# A minibinder for the tRNA-binding domain of phenylalanine–tRNA ligase

We start with a helical minibinder of 94 residues. It sits with its second, third and fourth helices against the tRNA-binding domain of the phenylalanine–tRNA ligase beta subunit from Parasynechococcus marenigrum.

Here is the target: SARAKGVVVGFVKDREKHPNADKLSVCQVDIGSEESIQIVCGAKNVRAGLHVPVAMVGAELPAVNLTIKSGELRGVSSNGMICSLSELGLATESDGIAELDALTDELPALGAPVA

And here is the starting design: NSVLEKIYSGGFTEKQQILLVQLYENLMEGPGKYFYFNVQIIENIVDSVVEDEDKQEYLKKLHIDRLEDIHDNADEVTDEDIEEIVEDLIEDVQ

In silico complex, binder last:
């Protein structure tokens, strides 16, 4: 079966408004490594304190034949994707990024696979 | 539908067609709803179709800037705008 690979539990340590885009956020996301990764996110519900699914650079989302790439959005680097349930193929519709805190009473370790 | 016809008849691989259809469907559901997902789709399409690295960077910048603009102005985006966005991407990568 097609399963997402390279999608792990992350924790949003910091969220700041994007300096050049009013509707984007610049997030520092802890995935259990020594350094946080910076991810630009356009979801309205992103905020510090959330546990979220993070597709790391190089992650493959085979349901949609997508490989996650690093990028730059309005001059700010982004090195991963914070995912919604629909982007992961776990729902037909979703409203913003998946808030893992609301979906489970037992949060996995940072960096543990989500799918 | 003219956009879907162009996707399926444009000489794209099956994997490329899936991504282009997903981009179109995402935008039709809500132009600002799947913003970063759509950005990733554009990056994947351009890298897959375009061989020249300088052209890749130019086209990514151009089309991602366009997605940023529609995200900022999502309430004003029409179905015709969405069709044009996808058609322009298709034309530019070929």
């Amino acid at each position: 079966s097609a399963r997402a690979k390279g999608v792990v539990v992350g924790f949003v340590k910091d969220r700041e408004k994007h300096p050049n885009a009013d509707k984007l956020s610049v997030c520092q996301v802890d995935i259990g490594s020594e350094e946080s990764i910076q991810i630009v996110c356009g979801a309205k519900n992103v905020r510090a304190g959330l546990h979220v699914p993070v597709a790391m650079v190089g992650a493959e989302l085979p349901a949609v034949n997508l490989t996650i790439k690093s990028g730059e959005l309005r001059g700010v680097s982004s090195n991963g994707m914070i995912c919604s349930l629909s982007e992961l193929g776990l729902a037909t519709e979703s409203d913003g990024i998946a808030e893992l805190d609301a979906l489970t009473d037992e949060l996995p370790a940072l960096g543990a696979p989500v799918a | 539908n003219s956009v879907l016809e162009k996707i399926y008849s444009g000489g794209f691989t099956e994997k490329q067609q899936i991504l282009l259809v997903q981009l179109y469907e995402n935008l039709m559901e809500g132009p600002g709803k799947y913003f970063y997902f759509n950005v990733q789709i554009i990056e994947n399409i351009v890298d897959s179709v375009v061989e020249d690295e300088d052209k890749q960077e130019y086209l990514k910048k151009l089309h991602i800037d366009r997605l940023e603009d529609i995200h900022d102005n999502a309430d004003e985006v029409t179905d015709e705008d969405i069709e044009e966005i996808v058609e322009d991407l298709i034309e530019d990568v070929q």

Every structure and binding effect we discuss is computed, and none is measured.

Helix 2 of the binder rests on target V64, N65 and L66. Helix 3 follows the target strand through L66, T67 and I68 to K69, and sets its aromatic side chains against target residues including L24, L73 and M81. Helix 4 meets the target loops, surrounding R74 with acidic side chains. Each mutant is made from the best design so far, which we call the template, and is compared with it.

## Y8L

We begin in helix 1 with Y8L, and predicted binding is essentially unchanged. Neither tyrosine nor leucine makes lasting contact with the target, so removing the ring and its hydroxyl takes nothing obvious from the interface. We keep Y8.

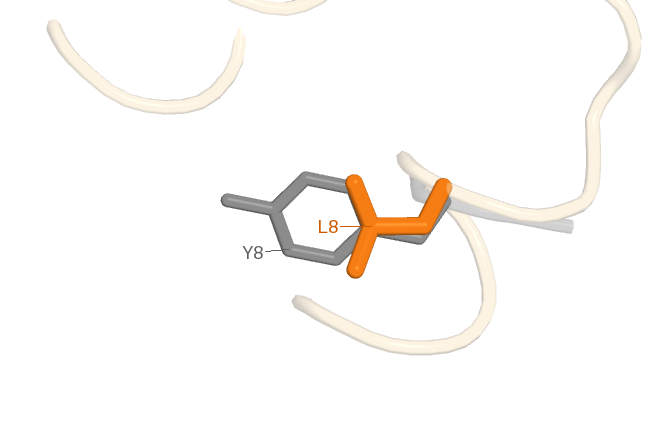
Y8L is shown with the old side chain gray and the new one orange; target residues, blue in these close-ups, are too distant to appear here. Each close-up shows one of several predicted models, with close polar atoms joined by dashes; the discussion ignores those that don't recur across predictions.

## Q40V

With Q40V, in helix 3, predicted binding is reduced. The glutamine lies against target L66 and I68 and hydrogen-bonds to the backbone of target K69. Valine is shorter and has no amide to make that bond, which may explain the loss, although the mutant cannot be placed reliably on the target.

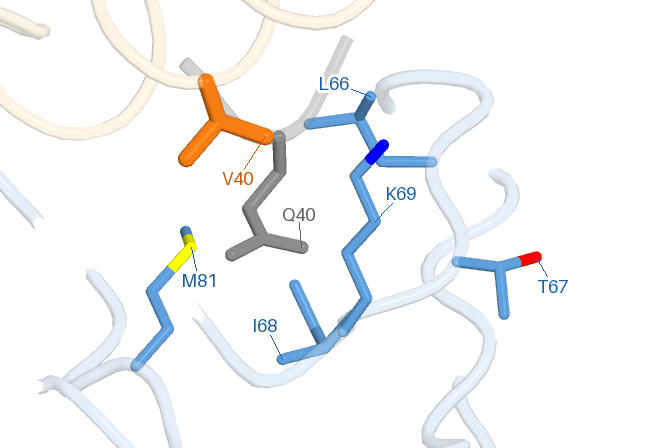
Q40V is shown beside target L66, T67, I68, K69 and M81.

## F37N

Predicted binding is also reduced by F37N, on the same helix. The phenylalanine covers target V64, L66 and E87. We have no dependable pose for the mutant, but a small, neutral amide probably cannot span the surface that the ring does.

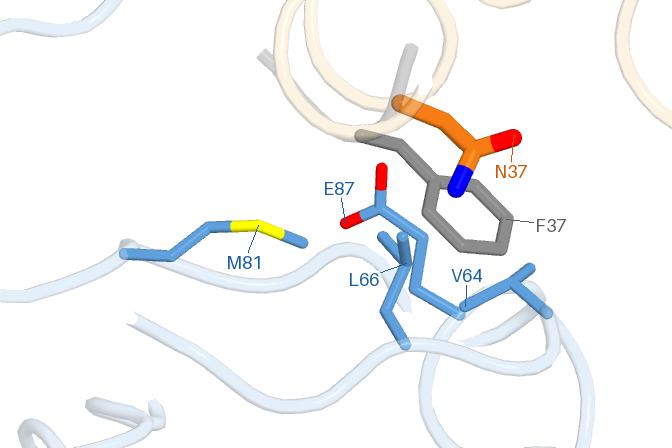
F37N is shown among target V64, L66, M81 and E87.

## Q40W

Back at binder position 40, Q40W gives reduced predicted binding. How this mutant sits is uncertain. A rigid indole may fit poorly where the slender glutamine passes target L66 and I68 to reach the K69 backbone. The starting design remains our template.

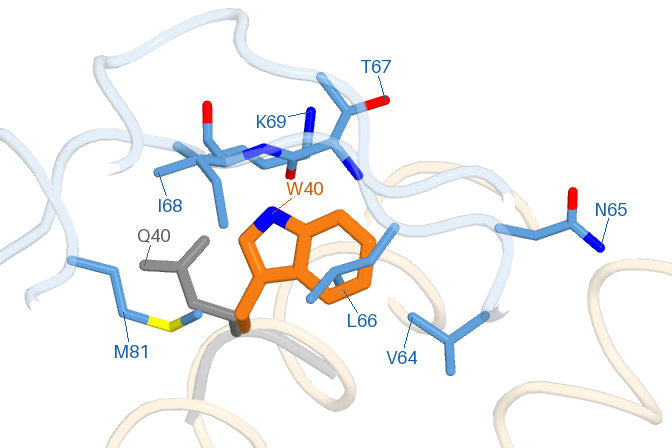
The Q40W mutant is laid onto the template's pose, near target V64 through K69 and M81.

## Y36G + F37R

Now two neighbours in helix 3 change together, Y36G + F37R, and predicted binding is greatly improved. Binder Y36 touches target L73, S78 and M81, with hydrogen bonds to S78 and the G80 backbone. Glycine gives up nearly all of this and only grazes M81.

Next door, arginine keeps the phenylalanine's contacts with target V64 and E87 and lets go of L66. It adds a hydrogen bond to target S86 and a salt bridge with E87, as suits a long chain with a positive tip. In helix 2, binder L19 moves from target L66 to N65, and binder Q22 gains hydrogen bonds to target N65 and the V64 backbone.

Glycine may make room for the arginine to settle, but we cannot divide the credit between them. Both substitutions enter the template.

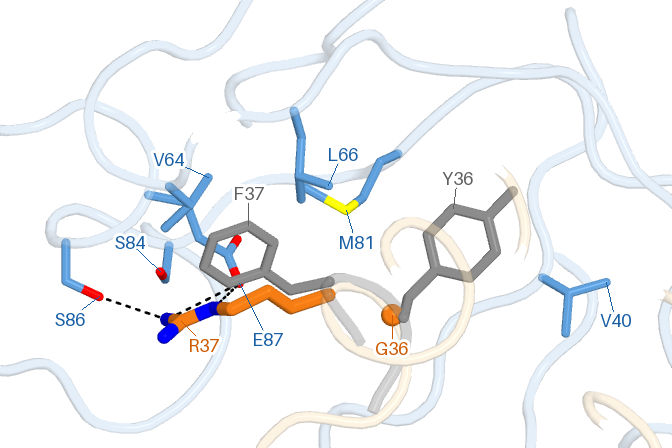
Y36G + F37R is shown with target V40, V64, L66, M81, S84, S86 and E87.

## E68D

In helix 4, E68D shortens an acidic side chain, and predicted binding is reduced. Glutamate reaches target L24, L73 and R74, forming a salt bridge with R74 and a hydrogen bond to its backbone. Aspartate merely touches R74, and binder Q22 also loses its hydrogen bonds. Since the charge is the same, lost reach is the likely cause.

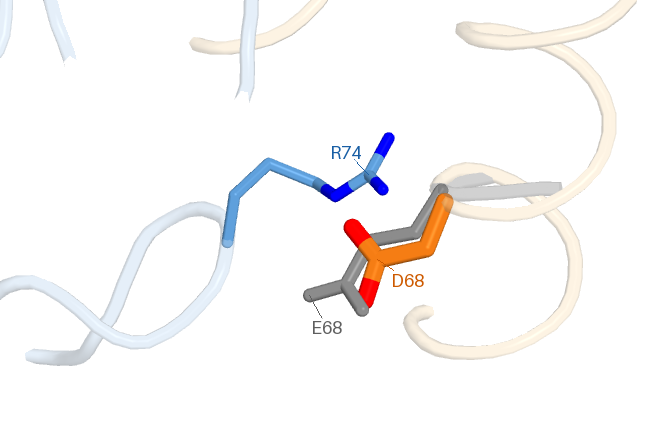
E68D is shown beside target R74, with the template binder laid onto the mutant's pose.

## I41L

The substitution I41L exchanges one isomer for another in helix 3, and predicted binding is reduced. Both residues lie against target L66. Elsewhere, binder I18 picks up target N65 while binder H71 loses target L24. These small shifts do not clearly explain the result, and we keep isoleucine.

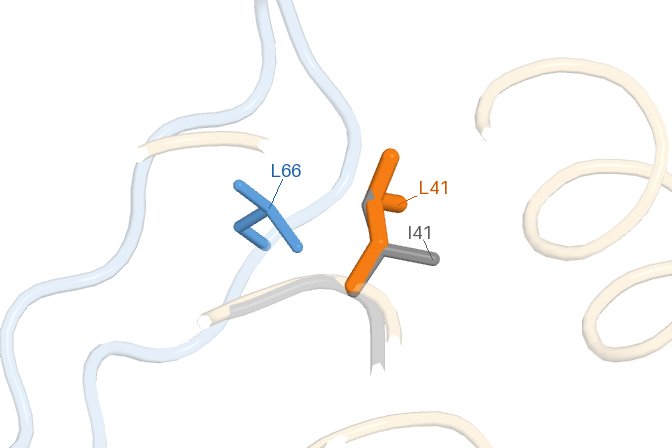
I41L is shown next to target L66.

## R37M

When we make R37M in helix 3, predicted binding is reduced. Methionine still touches target V64 and E87, but the hydrogen bond to S86 and the salt bridge with E87 are gone, as are the hydrogen bonds of binder Q22. Because G36 is present in both binders, the comparison suggests that arginine's charged tip contributes in its own right.

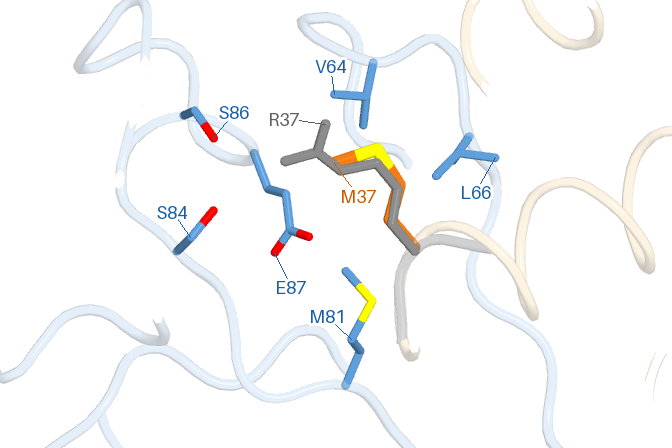
R37M is shown with target V64, L66, M81, S84, S86 and E87.

## G36K

One residue earlier, G36K leaves predicted binding greatly reduced. Glycine just brushes target M81, and with lysine there is no trustworthy pose. Tyrosine fits here in the starting design, so size alone is an incomplete explanation. With binder R37 alongside, a long, positive neighbour may crowd the site or repel the arginine.

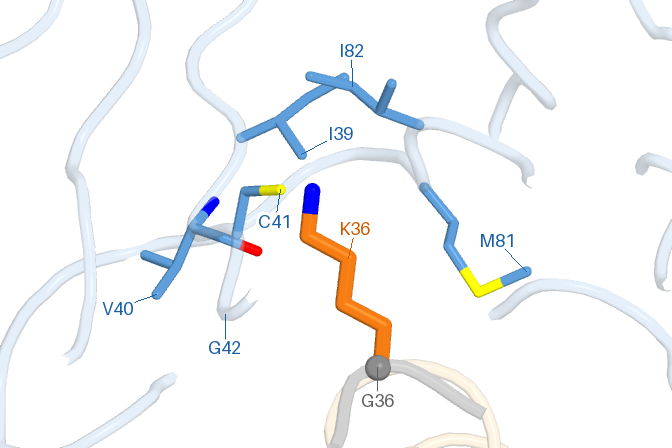
The G36K mutant is laid onto the template's pose, near target I39 through G42, M81 and I82.

## Q40M

Predicted binding is reduced with Q40M in helix 3. Methionine preserves the glutamine's contacts with target L66 and I68 and touches K69, but makes no hydrogen bond to the K69 backbone. Binder R37 also shifts, trading its bond to target S86 for one to the I82 backbone. Valine, tryptophan and methionine all lack glutamine's amide, which points to that group as the useful feature.

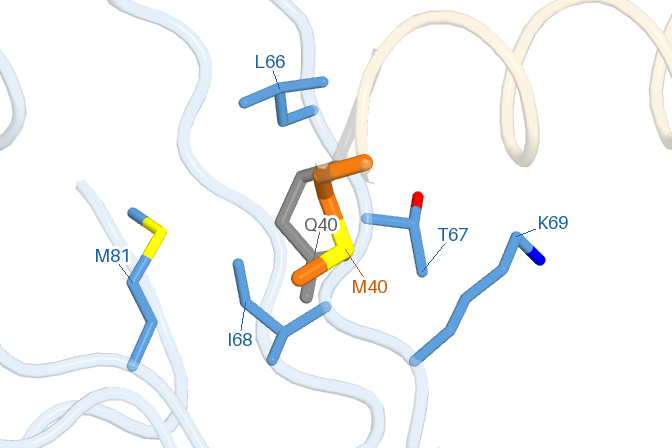
Q40M is shown beside target L66, T67, I68, K69 and M81.

## R37L

R37L puts a branched hydrocarbon on helix 3, and predicted binding is sharply reduced. Leucine contacts target V64, L66 and E87 but cannot make arginine's polar bonds to S86 and E87. Farther away, binder E68 loses its hold on target L73 and the R74 backbone. That wider disturbance may be why leucine costs more than methionine. R37 stays.

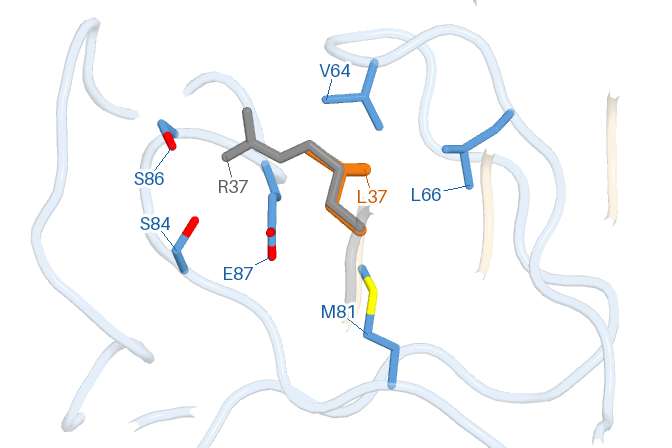
R37L is shown among target V64, L66, M81, S84, S86 and E87.

## E43L

Further along helix 3 we try E43L, and predicted binding is improved. Both side chains rest against target K69, and the glutamate forms no salt bridge there despite its charge. With leucine in place, binder Q40 and N44 also close against K69. Remember that much of a lysine is hydrocarbon, and leucine plausibly suits that stretch better. L43 joins the template.

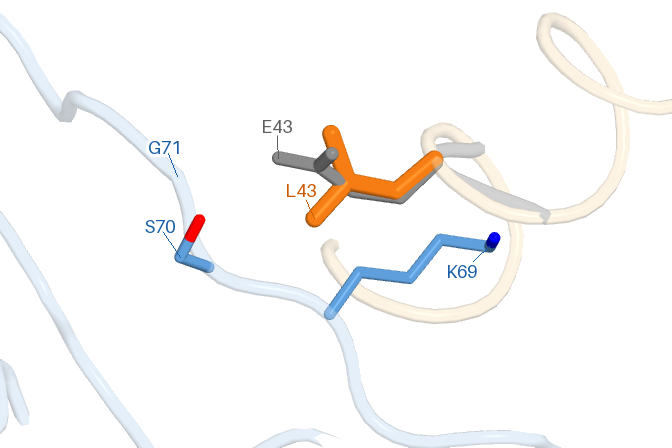
E43L is shown with target K69, S70 and G71.

## D47E

A turn further on, D47E leaves predicted binding about the same. Aspartate and glutamate each touch target K69 and form a salt bridge with it, so either length appears to serve. Binder Q40 loses its packing against K69 at no evident cost. We retain D47.

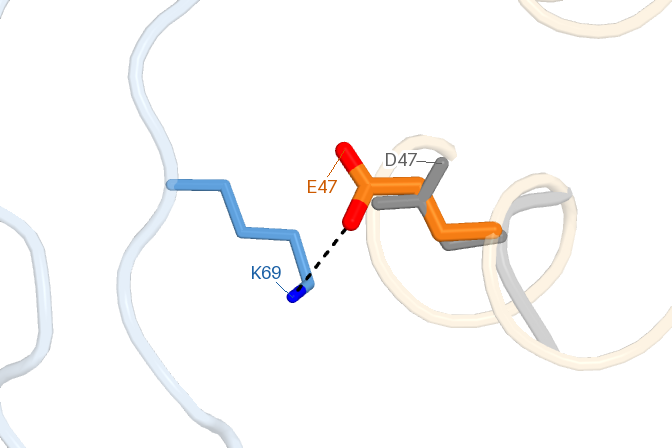
D47E is shown beside target K69.

## E68I

With E68I in helix 4, predicted binding is improved. Isoleucine gives up the salt bridge with target R74, yet keeps contact with target L24, L73 and R74 and adds A21. Binder D72 now touches target D22, despite their like charges.

The site seems to reward covering its nonpolar residues: aspartate falls short of the leucines, glutamate reaches them, and isoleucine offers them a wholly hydrophobic surface. We carry E68I into the template.

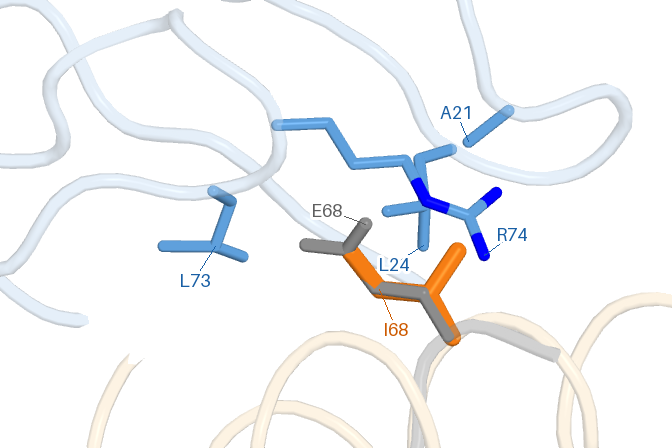
E68I is shown among target A21, L24, L73 and R74.

## Q22M

Over in helix 2, predicted binding is effectively unchanged by Q22M. Glutamine's hydrogen bond to the backbone of target V64 gives way to methionine lying against the same residue. The exchange appears roughly even, and Q22 remains.

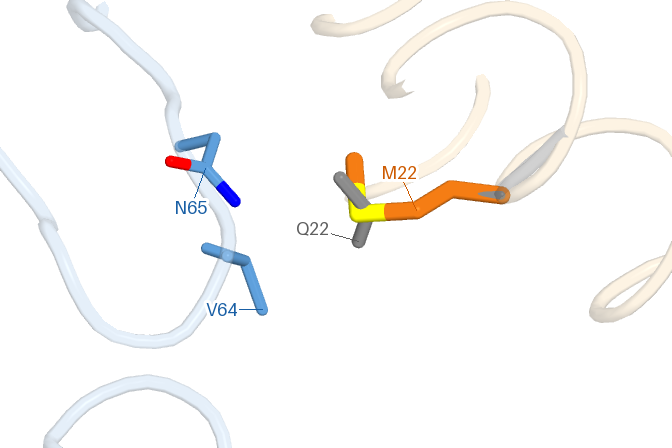
Q22M is shown next to target V64 and N65.

## I64T

I64T brings a smaller, more polar residue to helix 4, with predicted binding much as before. Threonine touches target L73 as isoleucine does, and binder V39 comes into contact with that leucine too, perhaps making up for the lost bulk. The template keeps isoleucine.

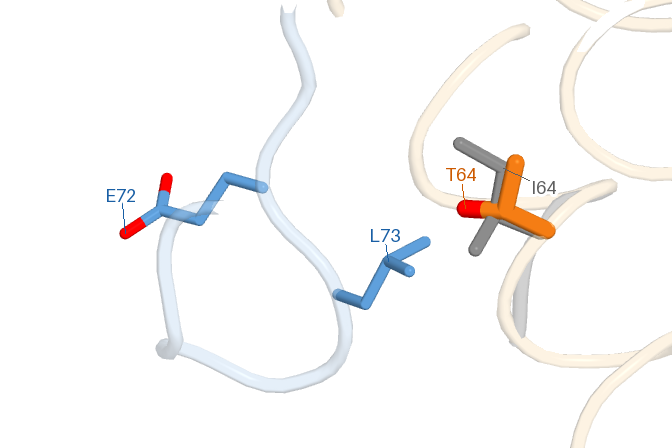
I64T is shown beside target E72 and L73.

## N44Y

For N44Y, in helix 3, predicted binding is essentially unchanged. Asparagine lies against target L66 and K69 and hydrogen-bonds to the T67 backbone, whereas tyrosine only skims K69. The contacts would suggest a penalty, so they do not account for this outcome. We stay with N44.

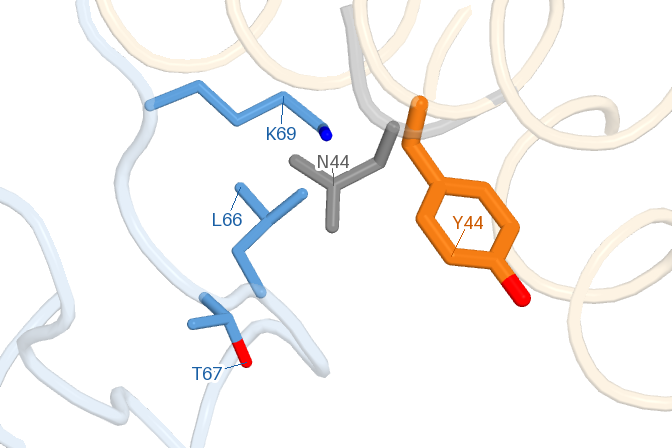
N44Y is shown with target L66, T67 and K69.

## Q22E

Q22E adds a negative charge to helix 2 and leaves predicted binding about level. The hydrogen bond moves from the backbone of target V64 to N65, and binder I41 loses contact with target L66. As with methionine, one modest interaction seems able to replace another here. The template is kept as it is.

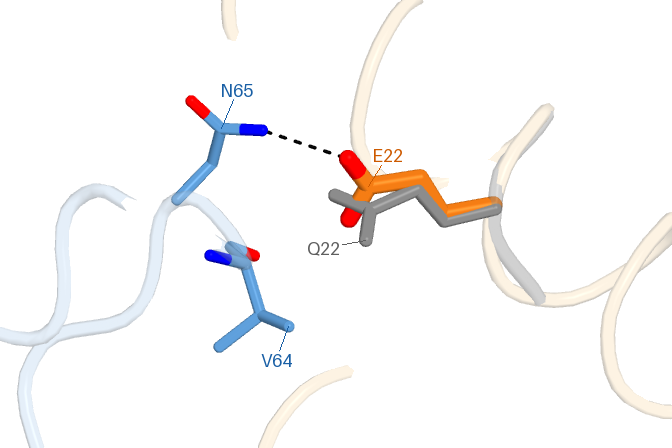
Q22E is shown beside target V64 and N65.

## Y36G + F37R + E43L + E68I

The best design of the series carries Y36G + F37R + E43L + E68I, and its predicted binding is greatly improved over the start, with a confidently modelled interface.

Its sequence is: NSVLEKIYSGGFTEKQQILLVQLYENLMEGPGKYFGRNVQIILNIVDSVVEDEDKQEYLKKLHIDRLIDIHDNADEVTDEDIEEIVEDLIEDVQ

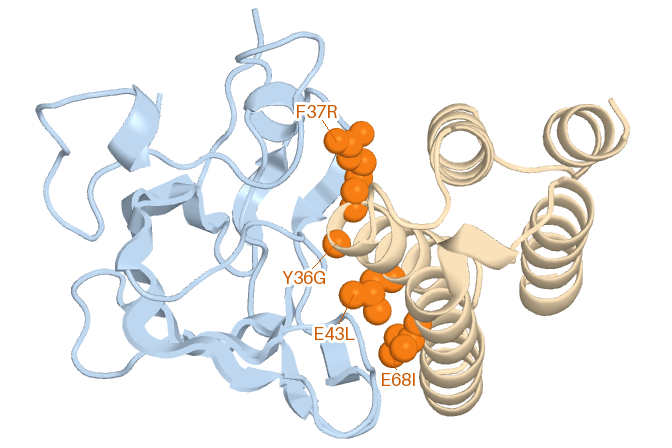
The whole final complex is shown with the target pale blue, the binder pale orange and the side chains that differ from the start as orange spheres.

So what does this target want from a binder? The predictions favor an interface carried by helices 3 and 4. At binder position 37 they favor arginine, reaching target S86 and E87, paired with glycine at binder position 36. Along the target strand they favor binder Q40, whose amide finds the K69 backbone, and binder I41 against L66. Target K69 is well served by leucine at binder position 43, with either acid at position 47 to meet its charge.

On helix 4, the predictions favor hydrophobic isoleucine at position 68, over target A21, L24 and L73, while binder D65 and D69 supply salt bridges to target R74. Binder F35 and H71 also sit in the interface, though no mutant tests them. Binder positions 22, 44 and 64 tolerate the replacements tried.

The changes to avoid in the binder, according to these predictions, are lysine at 36, asparagine, methionine or leucine at 37, loss of the amide at 40, leucine at 41 and the short aspartate at 68.